The target was a bacterial acylphosphatase: MSNSFEDVEVKLERARLTLRILGQVQGVGFRFFIRKAVAGLPIDGWVRNEDDGTVSIVAEGPVEELNKLLEAVSEGPDEAEVDDVEVSWTSAFGDFEGFRVKLW

The starting binder was a nanobody, numbered sequentially along its chain: QVQLVESGGGLVQAGDSLRVSCAGSGFSLGIYAMGWFRQAPGKEREFVASINRRGSTDYADSVRGRFTISRDNAESMMYLQMNSLKPEDTAVYYCAASTRTFKLFSDPEGYAYWGQGTQVTVSS

Predicted starting complex, target first:
Amino acid sequence: MSNSFEDVEVKLERARLTLRILGQVQGVGFRFFIRKAVAGLPIDGWVRNEDDGTVSIVAEGPVEELNKLLEAVSEGPDEAEVDDVEVSWTSAFGDFEGFRVKLW
Amino acid sequence: QVQLVESGGGLVQAGDSLRVSCAGSGFSLGIYAMGWFRQAPGKEREFVASINRRGSTDYADSVRGRFTISRDNAESMMYLQMNSLKPEDTAVYYCAASTRTFKLFSDPEGYAYWGQGTQVTVSS
Repeated sequence: MSNSFEDVEVKLERARLTLRILGQVQGVGFRFFIRKAVAGLPIDGWVRNEDDGTVSIVAEGPVEELNKLLEAVSEGPDEAEVDDVEVSWTSAFGDFEGFRVKLW
Repeated sequence: QVQLVESGGGLVQAGDSLRVSCAGSGFSLGIYAMGWFRQAPGKEREFVASINRRGSTDYADSVRGRFTISRDNAESMMYLQMNSLKPEDTAVYYCAASTRTFKLFSDPEGYAYWGQGTQVTVSS
């Protein structure tokens, strides 16, 4: 009883997920793909193209939902070639209002 | 927070088989590139095997053909099946998780999370 309750609490625990996506990932609809993937989910944060050709995501929400985002990112849209994903988990701290596509 | 716990170690005879397991808690282990390392007394921790999110694997030459790394994403478990064990396989075996989903590292510095280890002893 207590172990299954603790398992549910861990899955619902809020966290911050920071991702750096490497590959042929810009100019292929990746940011739009991510916006669609998080639509209707309790995930706040942002996605941005970086000057070095990578895509960055910072996302906050329940761990279970963030894992869904990470699964989607690791596959990417059809036109992308995801070579790797750098993953960092930290405590939720940000003051995000929704999920935004950043231009800068 | 990722926590890794190894199990399944023990004392076996040369030529025997043994499977060690790694359980993850907190997050799904199937997302990350994962590895097995081992450390014998008085030696540095050495690479044994690795597996990435797509199921690609790499092995140290000393174990290739005898050891098999695998995982069960549904149970958030990783395994190392060790066949044809030799006394020189005696070591503490550690599982480790990378911060990368696809890149495979044979260097311990590529891994951010480590278990406490499980002892495997192979007697002649």

All structures and outcomes here are computed predictions, and none was tested in an experiment.

## Round 1: R54→F and T101→N

The variant with R54→F in CDR2 and T101→N in CDR3 lost much predicted binding strength against the starting design. Binder R54 had only grazed target V82, but T101 had packed against target V85 and hydrogen-bonded to D84 and V85. The variant could not be placed reliably, so the cause remained open.

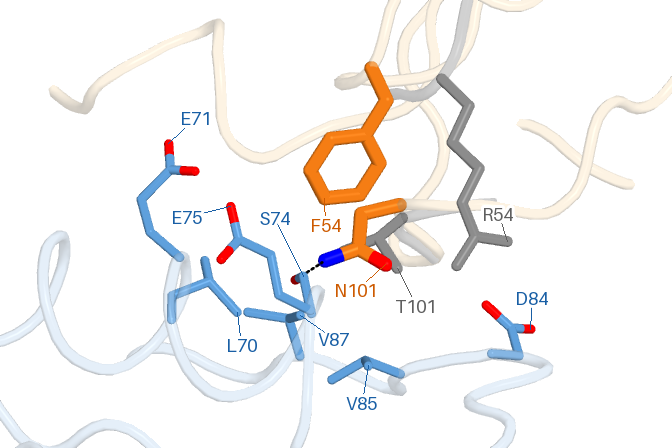
T101→N and R54→F near target S74, D84 and V85, with old side chains gray, new ones orange and target residues blue. Throughout, dashed lines are the polar contacts of just the one model drawn; only those that persist from model to model count as bonds in the text.

## Round 2: F27→Y and F102→P

In the model, F27→Y in CDR1 and F102→P in CDR3 appeared to leave the nanobody far worse at binding. F27 had rested on target V63 and W89, while F102 had met target D84 through packing and a backbone hydrogen bond. No dependable complex emerged. Proline lacks an amide hydrogen and constrains the backbone, so it may have disrupted that bond.

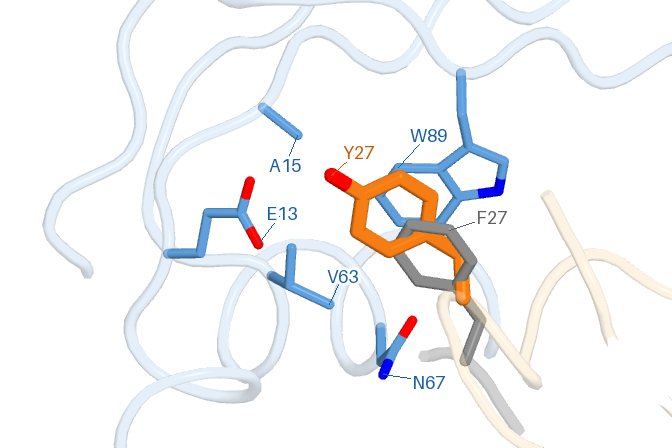
F27→Y near target V63, N67 and W89.

## Round 3: G26→L and R100→I

Relative to the running best, G26→L in CDR1 and R100→I in CDR3 were predicted to strongly disfavor complex formation. G26 had hardly reached target V63, whereas R100 had formed salt bridges with target D84 and E86. Isoleucine cannot pair with these acids, a plausible cost, though the variant's position was uncertain and neither change was tried alone.

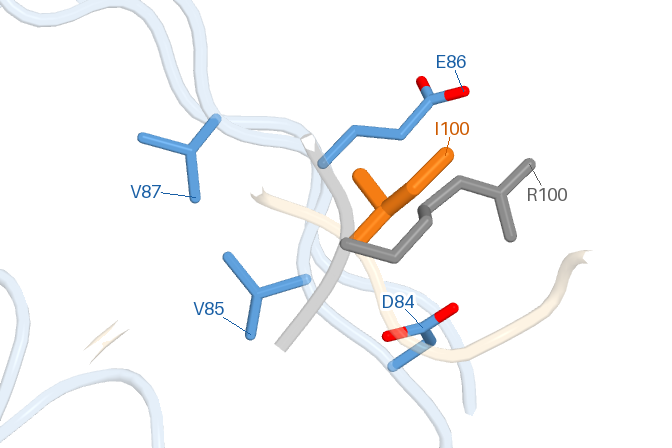
R100→I laid onto the earlier pose, near target D84 and E86.

## Round 4: R53→D and F102→Y

Introducing R53→D in CDR2 with F102→Y lowered predicted binding, leaving the starting design as the running best. R53 had formed a salt bridge with target E71 and leaned on S74 in the same helix. The model gave no trustworthy new arrangement, but aspartate may have turned attraction to this acidic helix into repulsion.

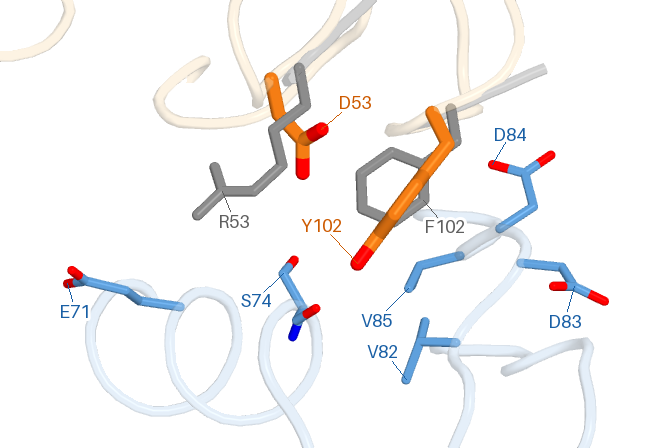
F102→Y and R53→D near target E71, S74 and D84.

## Round 5: F27→Y and F102→Y

With F27→Y and F102→Y, the modelled interaction gained strength, and both changes were carried forward. Y27 gave up target V63 and W89 and merely brushed N67. Y102 kept the backbone bond to target D84, packed along V82, D83 and D84, and added a hydrogen bond to the backbone of target S74.

Its hydroxyl probably let it link the target's strand and helix, although the gain could not be assigned to one change. This variant differed from that of round 2 only at position 102, where the model thus preferred tyrosine to proline.

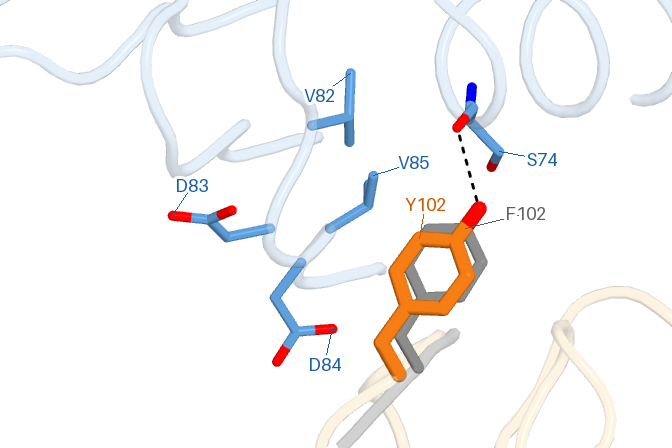
F102→Y near target S74, V82, D83 and D84.

## Round 6: Y27→R and I31→L

The CDR1 changes Y27→R and I31→L appeared to make the nanobody a worse binder in the model. R27 traded a light touch on target N67 for packing against W89. L31 kept isoleucine's contacts with target L70 and E71 and added N67. However, binder R53 lost its salt bridge to target E71, which may have outweighed the added packing.

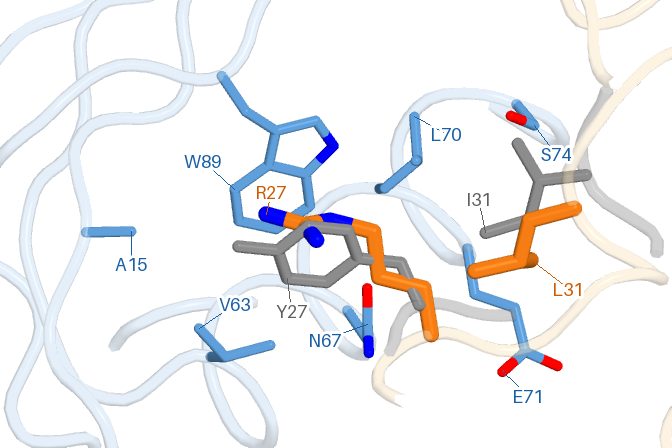
I31→L and Y27→R near target N67, L70, E71 and W89.

## Round 7: T101→V

Relative to the running best, T101→V was predicted to strongly favor complex formation, and it was kept. Valine preserved the binder's backbone hydrogen bonds to target D84 and V85 and the packing on V85. Threonine's side-chain hydrogen bonds to those residues disappeared, as did binder R53's contact with target S74.

Valine has nearly threonine's shape, with a methyl replacing the hydroxyl. The site therefore seemed to prefer a nonpolar group, perhaps because the hydroxyl's bonds did not repay the cost of removing it from water.

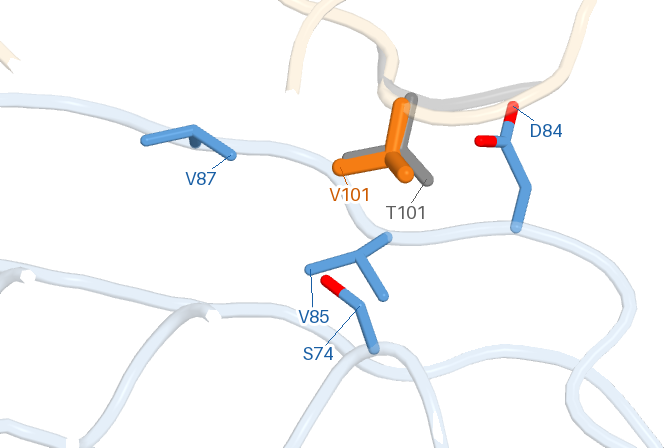
T101→V near target S74, D84, V85 and V87.

## Round 8: Y32→D and R54→Y

Introducing Y32→D in CDR1 with R54→Y sharply lowered predicted binding. Y32 had packed against target V87 and hydrogen-bonded to W89, and R54 had by now gained a hydrogen bond to the backbone of target V82. The variant found no convincing placement. Either substitution could have been costly, and aspartate also brought negative charge toward an already acidic surface.

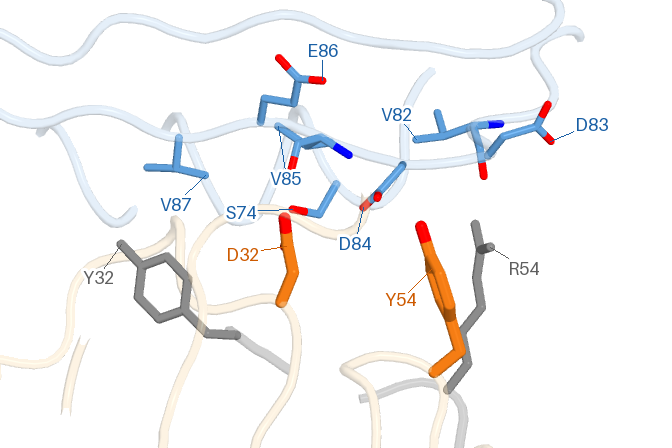
R54→Y and Y32→D laid onto the earlier pose, near target V82, E86 and V87.

## Round 9: I31→R

The I31→R variant lost a great deal of computed binding strength against the running best. I31 had lain against target L70 and E71. Arginine might seem a natural partner for that glutamate, but no reliable complex was obtained. A long, charged side chain probably fitted poorly where a compact, nonpolar one had covered the helix.

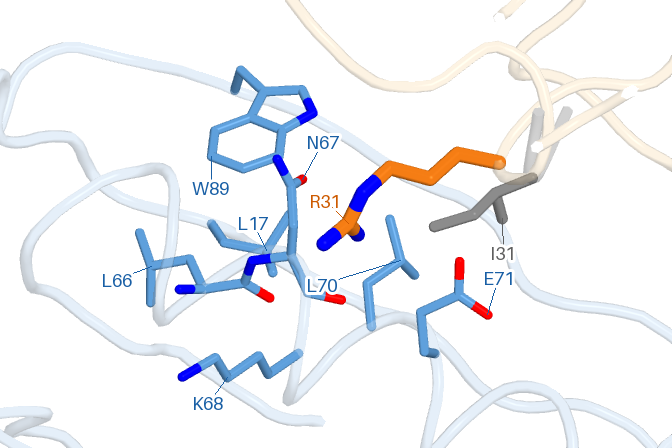
I31→R laid onto the earlier pose, near target N67, L70 and E71.

## Round 10: Y32→I

In the model, Y32→I appeared to leave the nanobody much worse at binding. The new contacts could not be established, but isoleucine has neither the ring nor the hydroxyl of the tyrosine that had engaged target V87 and W89. This single change suggested that hydrophobicity alone was not enough here.

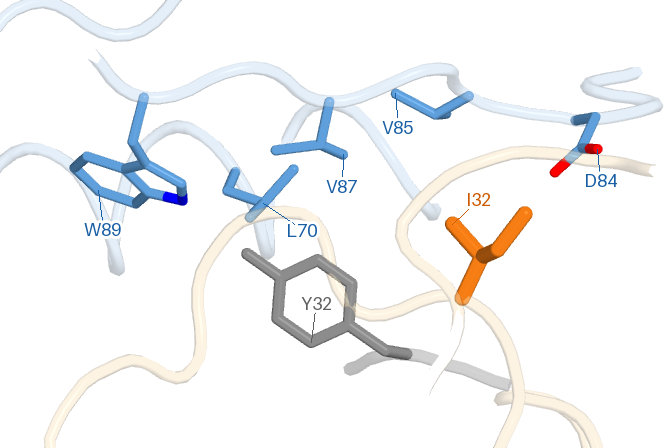
Y32→I laid onto the earlier pose, near target L70, V87 and W89.

## Round 11: R54→E and V101→H

Compared with the running best, R54→E and V101→H were predicted to heavily disfavor complex formation. The binding geometry was unresolved, and both changes were suspects. A glutamate side chain cannot donate arginine's hydrogen bond to the backbone of target V82, and histidine may have been too bulky or polar for valine's place against target V85.

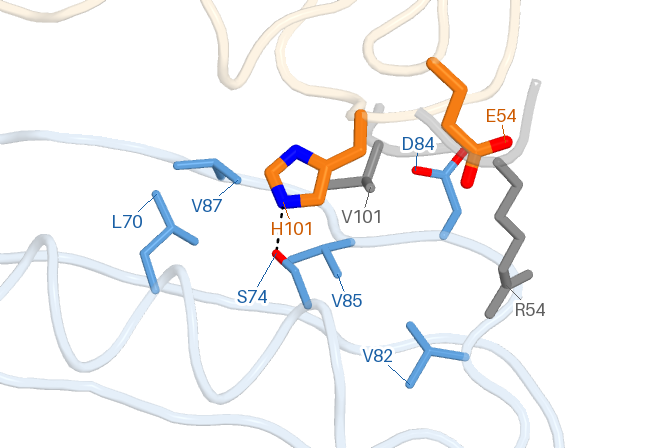
V101→H and R54→E near target V82, D84 and V85.

## Round 12: Y27→N and D107→E

Introducing Y27→N with the CDR3 change D107→E raised predicted binding, and this variant became the running best. In the preceding best, Y27 had settled against target V63 and W89; N27 instead hydrogen-bonded to target E71, a suitable partner for its amide. Binder R53 lost its salt bridge to E71 and regained contact with target S74. Position 107 made no lasting target contact before or after, so N27 was the likelier contributor, although it was not tested separately.

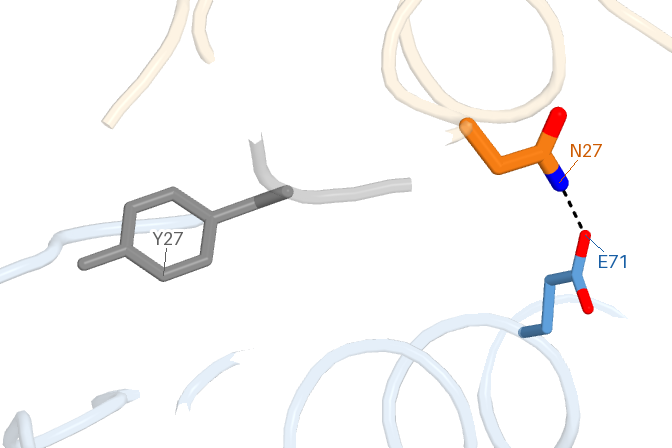
Y27→N near target E71, with the old binder laid onto the new pose.

## Round 13: R54→H

The modelled interaction of the R54→H variant lost strength against the running best. Arginine's hydrogen bond to the backbone of target V82 vanished, and histidine, perhaps too short, made no stable contact. The effects also spread: binder N27 lost its bond to target E71, while binder R53 recovered its salt bridge there.

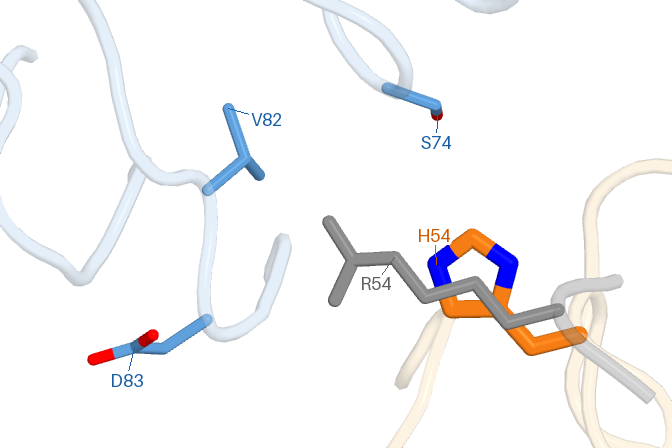
R54→H near target S74, V82 and D83.

## Round 14: T99→A and R100→N

The CDR3 changes T99→A and R100→N appeared to leave a far poorer binder in the model. T99 had bonded backbone to backbone with target V87, and R100 had paired with target D84 and E86. No credible arrangement was found. Alanine can in principle keep a backbone bond, so the lost positive charge was the more obvious suspect, though again it was not isolated.

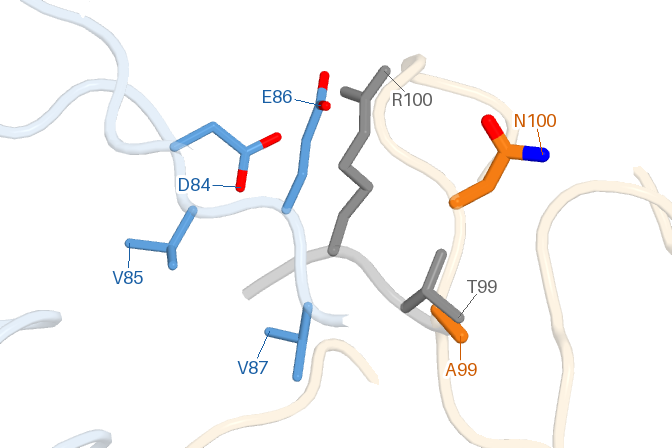
R100→N and T99→A laid onto the earlier pose, near target D84, E86 and V87.

## Round 15: R53→H and R54→I

Relative to the running best, R53→H and R54→I seemed to greatly disfavor the computed complex. R53 had packed on target S74 and formed a salt bridge with E75, while R54 had bonded to the backbone of target V82. Neither replacement held a contact, suggesting that CDR2 needed arginine's reach or charge. Binder N27 also moved from target E71 to W89, and binder Y32 lost its packing on target L70.

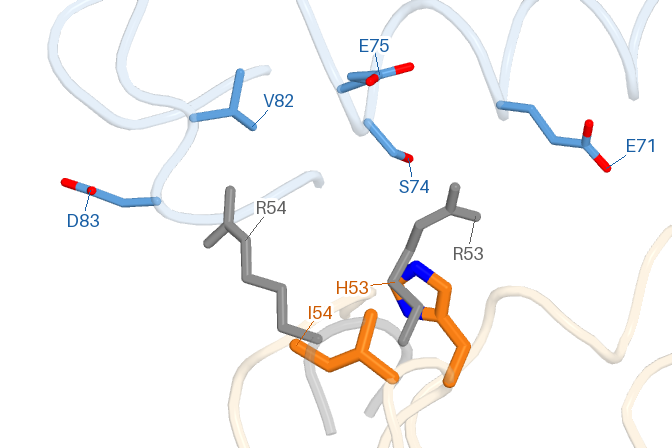
R53→H and R54→I near target S74, E75 and V82.

## Round 16: Y32→F and R53→G

Introducing Y32→F and R53→G lowered predicted binding by a wide margin. F32 still lay against target V87 but lost the L70 contact and, lacking a hydroxyl, the hydrogen bond to W89. G53 retained neither of arginine's contacts with target S74 and E75. Elsewhere, binder Q1, N27 and R100 lost their respective interactions with target W89, E71 and E86. New contacts from binder N27 to target W89 and binder S28 to target N67 apparently did not compensate.

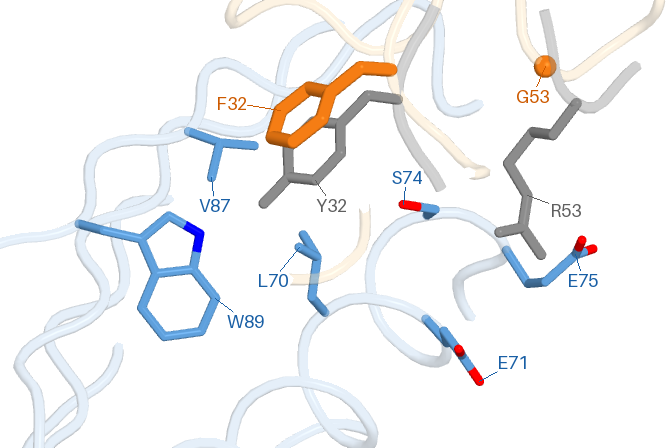
Y32→F and R53→G near target S74, E75, V87 and W89.

## The overall best design

The best design came from round 12 and differed from the start by F27→N, T101→V, F102→Y and D107→E. It was predicted to bind far better than the starting nanobody, with a confidently modelled interface.

Its sequence was: QVQLVESGGGLVQAGDSLRVSCAGSGNSLGIYAMGWFRQAPGKEREFVASINRRGSTDYADSVRGRFTISRDNAESMMYLQMNSLKPEDTAVYYCAASTRVYKLFSEPEGYAYWGQGTQVTVSS

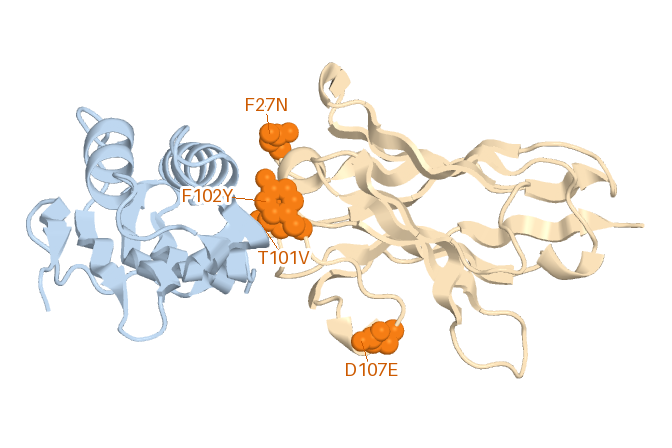
The whole final complex, with the target pale blue, the binder pale orange and side chains that differ from the start as orange spheres.

## What this target wants from a binder

The predictions favored a CDR3 whose backbone, at positions 99 and 101 to 103, hydrogen-bonded along the target strand between D84 and V87. They favored arginine at binder position 100 for target D84 and E86, compact nonpolar valine at 101 against target V85, and tyrosine at 102 reaching the backbone of target S74.

Around this core, the best model placed binder I31 against target L70 and E71, and binder Y32 against target L70 and V87 with a hydrogen bond to W89. Long, positive side chains at binder positions 53 and 54 reached target E75 and the V82 backbone. Binder position 27 seemed more adaptable, with asparagine bonding to target E71.

The predictions argued against arginine at 31, isoleucine at 32, histidine at 54 and proline at 102. On the weaker evidence of paired changes, they also discouraged larger polar residues at 101, removing the hydroxyl of Y32, and giving up the positive charges at 53 and 100 that faced this acidic surface.